Recognition of a RelE/ParE family toxin by a nanobody

The surface covered by the nanobody combined strands, helices and loops, with hydrophobic side chains lying among charged ones. It belonged to a RelE/ParE family toxin from a type II toxin-antitoxin system. All structures and binding outcomes described here were computed, not measured.

Target sequence: MHRIEISPFAREQIREVVRYYATEASSIIASRFRDEFKSACRFIAENPDAGSLRFSYLLSEMGIRTWSLHRFPFRIFYTKHDRLVRILAVDHERRDVSHQTLKSAKDNSN

Starting nanobody: EVQLQASGGGLVQAGGSLRLSCAASGSISSLKIMAWYRQSPGKERELVAKSLGDLTKYADSVKGRFTISNDAAKNTVDLQMNSLKPEDTAVYYCNANILYGGRRSDNSEEVWGQGTQVTVSS

This is the structural model for those sequences.
């Protein structure tokens, strides 16, 4: 099982999303996001090769894999080296991370 | 939309240093692969360095001498160039690949800045 290390950039992104859901939806939804993120990190630690090379050449050349959250429109970007998984970023699936985008995915799927 | 503005080029003697800076305009929350490329006359544009977050990659010819760094708060990427050689003479270009997904999973937008001339004299 690999160890997880979360970059400062990813940590701030997670805080921003949790804060958004807590204020614009509910603390329950914010907690669900945090729980799903933690579960995704555990899954990645156990299965570091399962992540997608979705942006193929650009990401694969850098060794970056992606893993999409199940219930939330966010994606984890990570690398693995030896026994370490480093979470580089957590970002919205091509949606403005404003409250408008979090309300409706179809408005910004272009 | 993202626009890139590169600066910091100039003339320097071999062994000297320069710092290039690339300012990106646009969403602070956008995930970007930031890169520096260079092109010497009569040669193809080549990658110098690239980064996503704190992950960095360098061309072999510049390892140990050049350092790419990001400032996410200022939306800038810098290239610190030390121990410069005449072979480093080139036009340097800032490049970004804006990463996004959704129903169109392969979406990325590539943006180039204007070049900045670096000349290293012997």
């Amino acid at each position: 099982m690999h160890r997880i290390e979360i970059s400062p950039f990813a940590r701030e992104q997670i805080r921003e999303v949790v804060r958004y859901y807590a204020t614009e939806a509910s603390s329950i939804i914010a907690s669900r996001f945090r729980d799903e993120f933690k579960s995704a990190c555990r899954f990645i630690a156990e299965n570091p090769d399962a992540g997608s090379l979705r942006f193929s050449y650009l990401l694969s050349e850098m060794g970056i894999r992606t893993w999409s959250l199940h219930r939330f429109p966010f994606r984890i970007f990570y690398t693995k080296h030896d026994r370490l998984v480093r979470i580089l970023a957590v970002d919205h699936e091509r949606r403005d991370v404003s409250h408008q985008t979090l309300k409706s995915a179809k408005d910004n799927s272009n | 939309e993202v626009q890139l503005q590169a600066s910091g080029g100039g003339l320097v003697q071999a062994g000297g240093s320069l710092r290039l800076s690339c300012a990106a305009s646009g969403s602070i929350s956008s995930l970007k692969i930031m890169a520096w490329y260079r092109q010497s006359p009569g040669k193809e544009r080549e990658l110098v360095a690239k980064s996503l977050g704190d992950l960095t990659k360098y061309a072999d010819s510049v390892k140990g001498r050049f350092t790419i760094s990001n400032d996410a708060a200022k939306n800038t990427v810098d290239l610190q160039m030390n121990s410069l050689k005449p072979e480093d003479t080139a036009v340097y270009y800032c490049n970004a690949n804006i990463l996004y997904g959704g129903r169109r999973s392969d979406n990325s937008e590539e943006v180039w800045g204007q070049g900045t001339q670096v000349t290293v004299s012997s």

Numbering runs sequentially along each chain and follows no antibody scheme. Each mutant was made from the working design, meaning the best binder up to that point.

1. The first mutant, G101S/D106L, changed two CDR3 residues. Binder G101 had only grazed target R75, E93 and R94, and binder D106 had grazed target R54 and F55. Predicted binding after G101S/D106L was stronger, and both edits entered the working design. In a shifted pose, S101 lay against target E93 and formed a backbone-to-backbone hydrogen bond with target R94, while L106 met target F55 and L59. Either the hydrogen bond or the hydrophobic contact may have helped, but the edits were not tested apart.

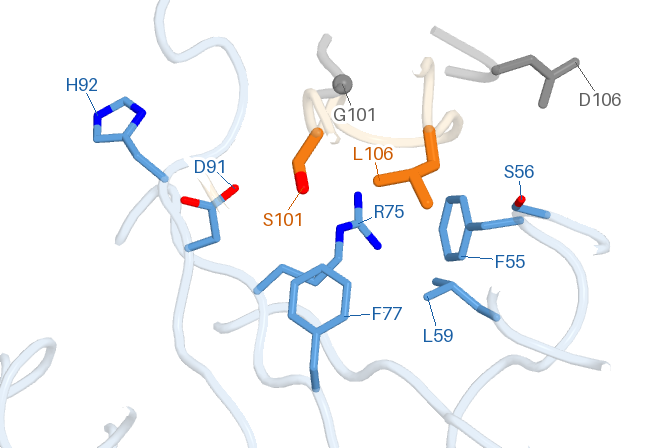
G101S/D106L near target F55, L59 and R75, with old side chains gray, new ones orange and target residues blue. The close-ups each come from a single predicted structure, whose polar contacts are dashed; only those that persist from model to model count as bonds in the text.

2. D54F, in CDR2, replaced an aspartate that formed a salt bridge with target R86. In summary, the prediction was a large setback, and the edit was dropped. No reliable pose emerged. A bulky, uncharged ring probably suited this polar site poorly.

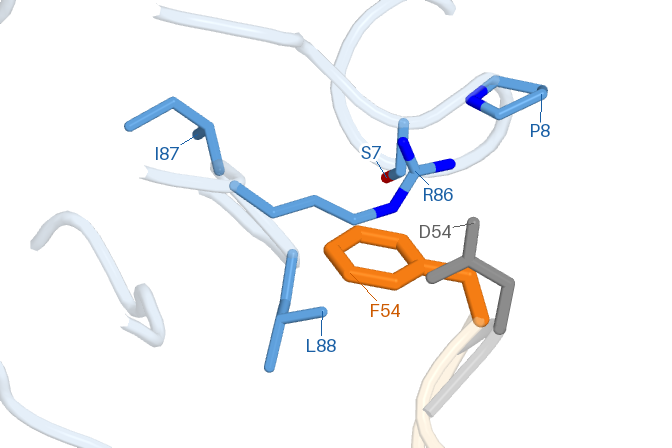
D54F superimposed on the earlier pose, near target S7, P8 and R86.

3. L52E changed a CDR2 leucine that rested on target I64 and L88. After L52E, the binder was expected to bind far more loosely, so leucine stayed. The mutant could not be placed with confidence, plausibly because burying a carboxylate among hydrophobic side chains is costly.

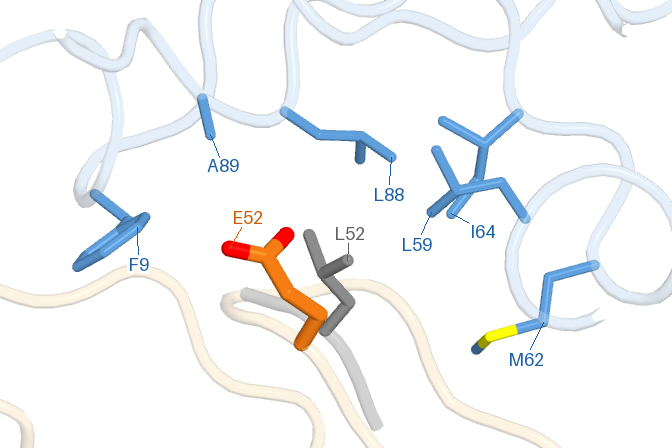
L52E superimposed on the earlier pose, near target M62, I64 and L88.

4. L55M/Y100N altered a CDR2 leucine touching target M62, I64 and L88, and a CDR3 tyrosine with no lasting contact. The modelled mutant engaged the target less strongly than the working design did and was set aside. M55 kept target M62 and L88 but lost I64, and N100 found no steady partner. Binder L52 also left target L88, although binder L31 gained target F9. Poorer CDR2 packing was a possible cause, but Y100N could have contributed.

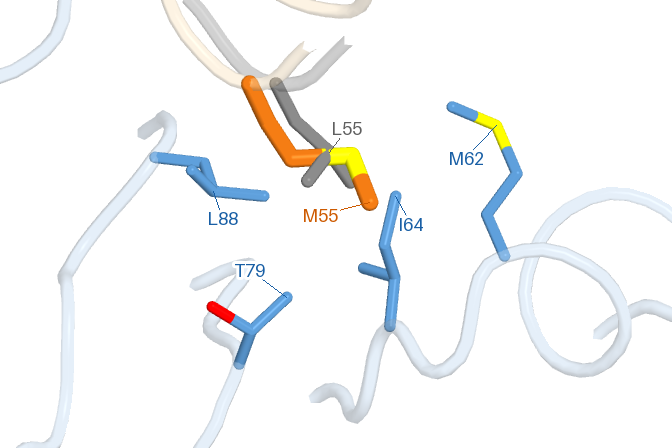
L55M beside target M62, I64 and L88.

5. S108P replaced a CDR3 serine that brushed target L58. After S108P, the binder was predicted to hold the target much more loosely than the working design did, and serine was retained. Proline settled against target L58, but the pose moved, separating binder L31 from target F77 and D91, and binder L55 from target I64. Its constrained backbone may have distorted the loop at the expense of these other contacts.

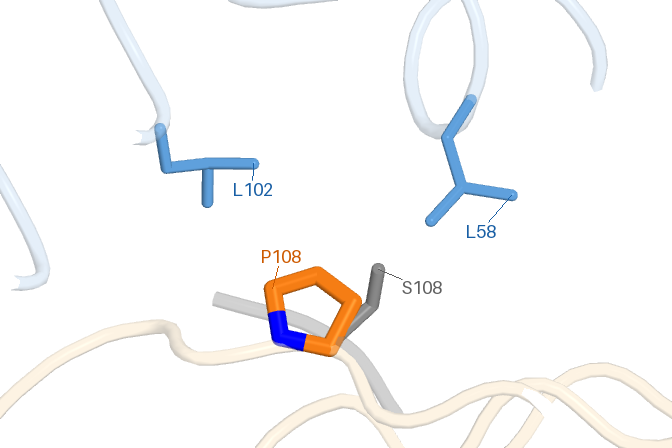
S108P beside target L58 and L102.

6. G102W changed a CDR3 glycine whose backbone hydrogen-bonded to target R75. Predicted affinity went down, and the edit was discarded. In a shifted pose, tryptophan only skimmed target E93, and the bond to target R75 passed to binder R104. Binder S101 lost its bond to target R94, and binder L52 its contact with target L88. The loop probably depended on glycine's small size or backbone freedom.

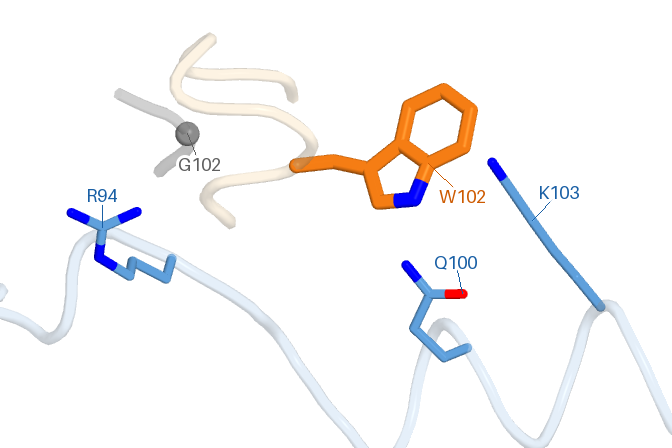
G102W near target R94, Q100 and K103.

7. L31F enlarged a CDR1 residue lying against target F77 and D91. Computed binding after L31F was weaker, so leucine remained. The ring kept both contacts and added target F9 and A89, but binder L52 lost target I64. Extra bulk in CDR1 may have disturbed the seating of CDR2.

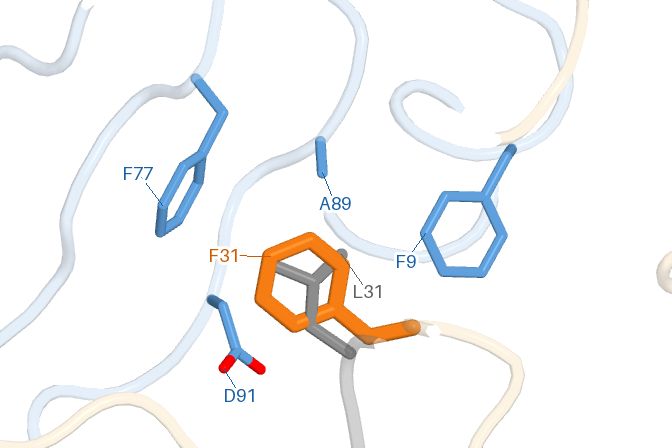
L31F among target F9, F77, A89 and D91.

8. K50W/S105Y replaced a CDR2 lysine that paired with target E61 and leaned on M62, and a CDR3 serine that grazed target F55 and R75. In summary, the predicted change was about neutral, and the working design stood. W50 retained target M62, while Y105 made only glancing contacts. The pose shifted and the salt bridges to target E61 and R86 disappeared, as did the contact of binder L52 with target L88. Binder D54 now hydrogen-bonded to target S7, and binder L31 reached target F9 and A89, so gains may have offset losses.

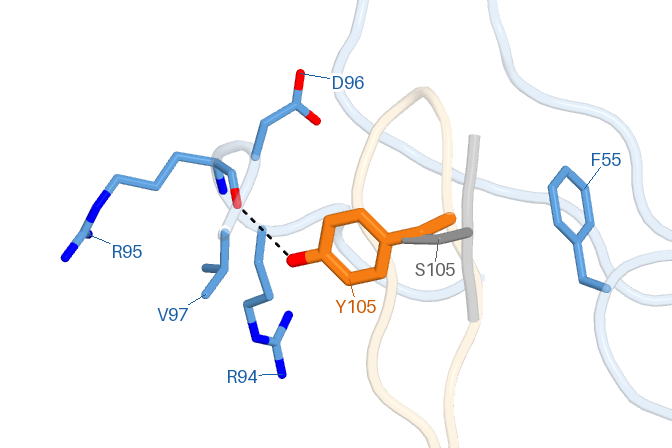
S105Y near target F55, R94, R95 and D96.

9. L99K/S101Q altered CDR3. Binder L99 had lightly touched target L58, L59 and D91, while binder S101 had contacted target E93 and bonded to the backbone of target R94. After these edits, the binder was expected to bind far more loosely, and neither was kept. No dependable pose was found. A charge near the target's leucines or crowding by glutamine could have been responsible.

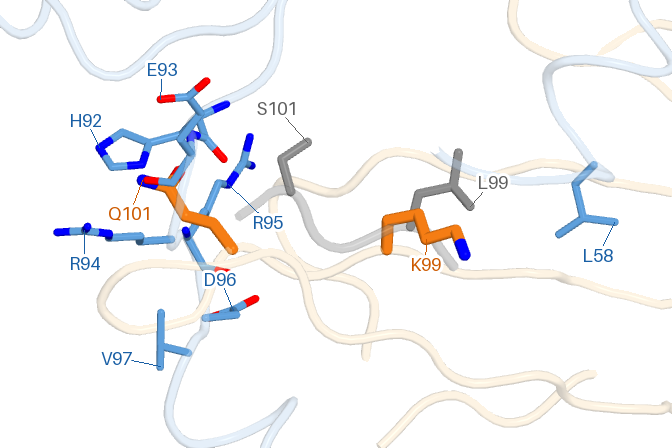
L99K/S101Q superimposed on the earlier pose, near target L58, E93 and R94.

10. G53K replaced a CDR2 glycine in marginal contact with target F9. The modelled mutant engaged the target far less strongly than the working design did and was rejected. Its placement was uncertain, but a long, charged side chain probably fitted badly beside the target's aromatic ring.

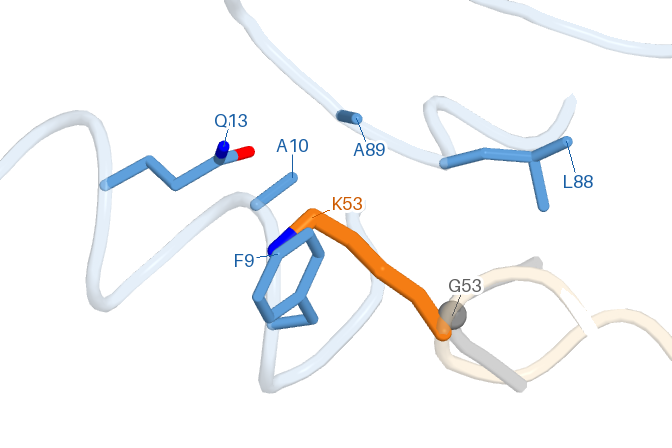
G53K superimposed on the earlier pose, near target F9, Q13 and L88.

11. L52F exchanged the CDR2 leucine on target I64 and L88 for an aromatic residue. After L52F, the binder was predicted to hold the target more tightly than the working design did, and the edit was carried forward. The pose adjusted, with F52 contacting target L59, M62, I64, F77, L88 and A89, and binder L99 meeting target L59. The ring apparently filled this hydrophobic site more completely than leucine, without glutamate's cost of buried charge.

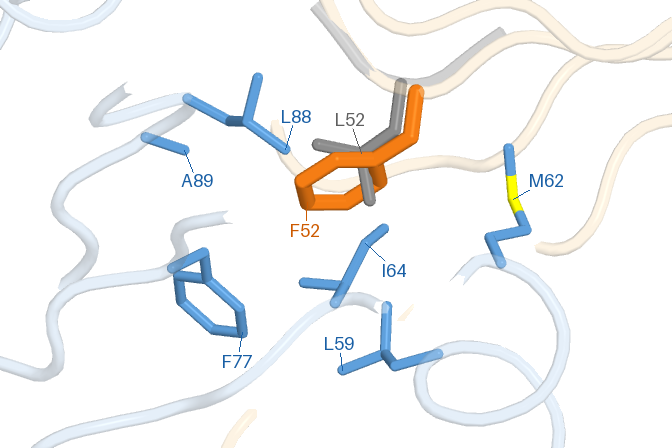
L52F among target L59, M62, I64, F77, L88 and A89.

12. G102R replaced the CDR3 glycine whose backbone still bonded to target R75. Predicted affinity fell, and glycine stayed. Arginine found no stable contact, and the pose moved. Binder S101 gained contacts with target E93 and binder R104 bonded to target R75, but binder R103 lost its own bond to that residue, and binder L106 left target S56 and L59. As with tryptophan, adding a side chain seemed to rearrange the loop.

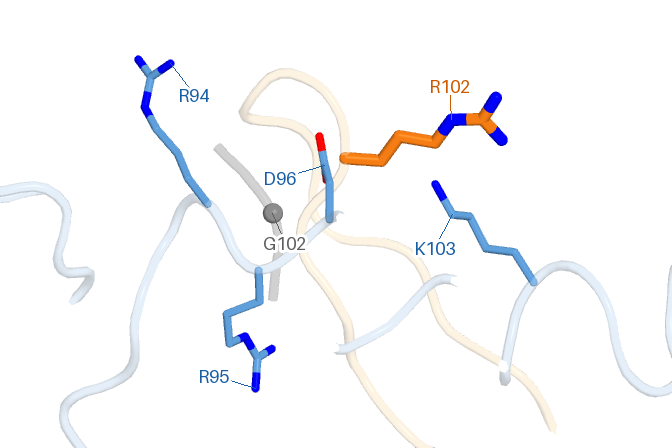
G102R near target R94, R95 and D96.

13. S101Y changed a CDR3 serine that by then hydrogen-bonded to target R75 and the backbone of target R94. Computed binding after S101Y was weaker, and the edit was dropped. Tyrosine lay against target F55, R75, E93 and R94 in an altered pose, but made neither bond. Binder G102 and R103 also lost their bonds to target R75, and binder L106 left target L59. The added packing probably could not repay the lost hydrogen bonds.

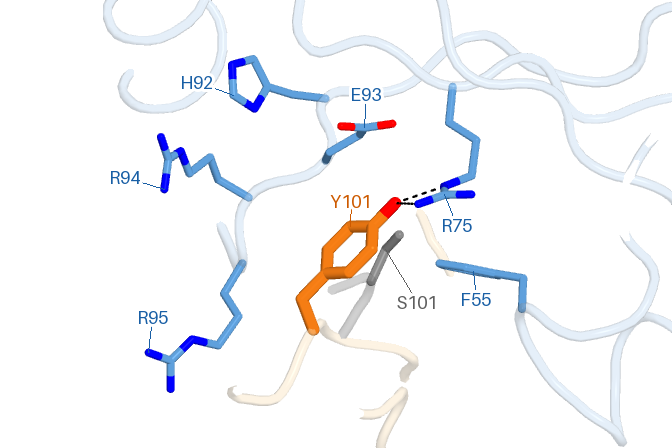
S101Y among target F55, R75, E93 and R94.

14. G102F/S108Q replaced the CDR3 glycine bonded to target R75 and the serine that skimmed target L58. In summary, the prediction was a setback, and the working design was unchanged. As the pose shifted, F102 rested on target D96, while Q108 merely brushed target S56, Y57 and L58. Binder positions 102 and 103 lost their bonds to target R75, and binder L106 lost target L59. This fitted a preference for glycine at 102, although S108Q may have shared the blame.

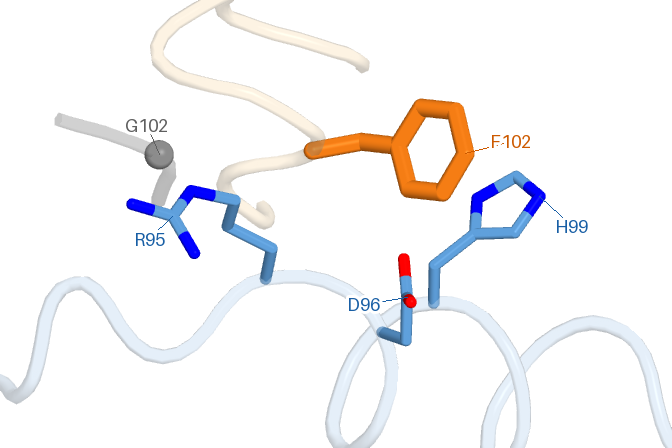
G102F near target R95, D96 and H99.

15. G53V changed a CDR2 glycine that now had no persistent target contact. After G53V, the binder was expected to bind more tightly, and valine joined the working design. It nestled against target F9 and L88, while binder F52 gave up target A89. A compact nonpolar group likely suited a space that had not accepted lysine.

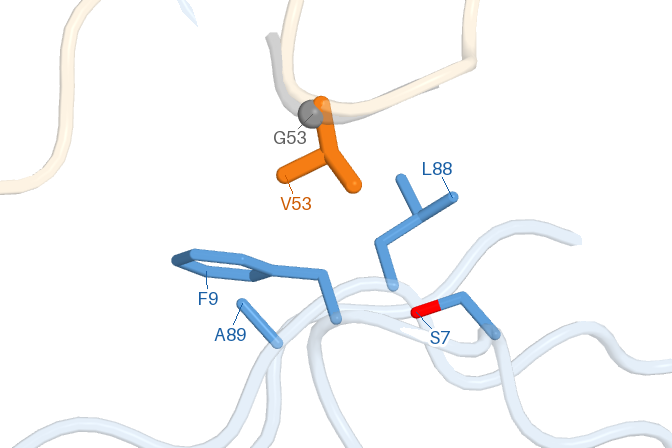
G53V beside target S7, F9, L88 and A89.

16. V53A shortened the CDR2 valine touching target F9 and L88. The modelled mutant engaged the target about as strongly as the working design did, and valine was retained. Alanine preserved both contacts, and binder F52 regained target A89. A methyl group therefore seemed sufficient here.

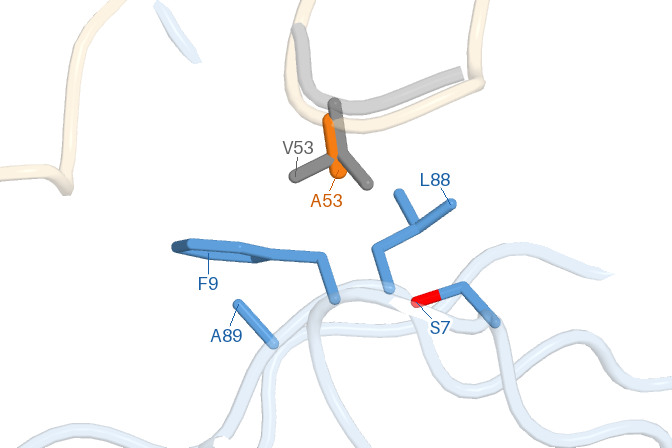
V53A beside target S7, F9, L88 and A89.

The best design carried L52F/G53V/G101S/D106L. Its interface was modelled with confidence, and its predicted binding was far stronger than that of the starting nanobody.

Final sequence: EVQLQASGGGLVQAGGSLRLSCAASGSISSLKIMAWYRQSPGKERELVAKSFVDLTKYADSVKGRFTISNDAAKNTVDLQMNSLKPEDTAVYYCNANILYSGRRSLNSEEVWGQGTQVTVSS

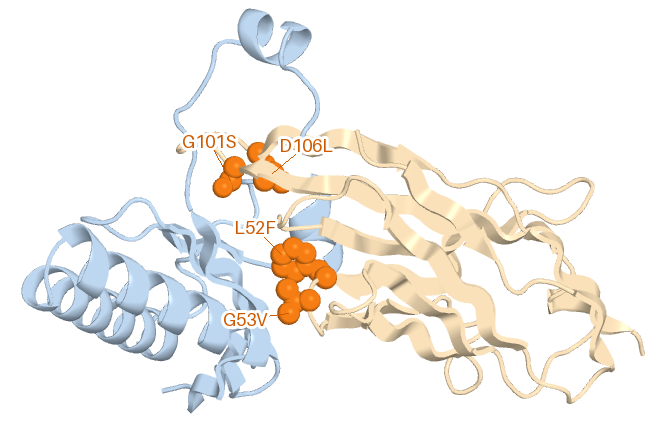
The final complex, with the target pale blue, the binder pale orange and side chains that differ from the start as orange spheres.

The predictions favored a hydrophobic CDR2 over target F9, M62, I64, F77 and L88, with phenylalanine at binder position 52, valine or alanine at 53, and probably leucine at 55. In CDR1, leucine was preferred to phenylalanine at 31. Binder K50 and D54 supplied salt bridges to target E61 and R86, although one mutant lost both with little net change. In CDR3, the favored arrangement used small residues, S101 and G102, for backbone hydrogen bonds to target R94 and R75, together with binder L106 against target F55 and L59. The predictions argued against glutamate at binder position 52, lysine at 53, phenylalanine at 54, bulky side chains at 101 or 102, and proline at 108.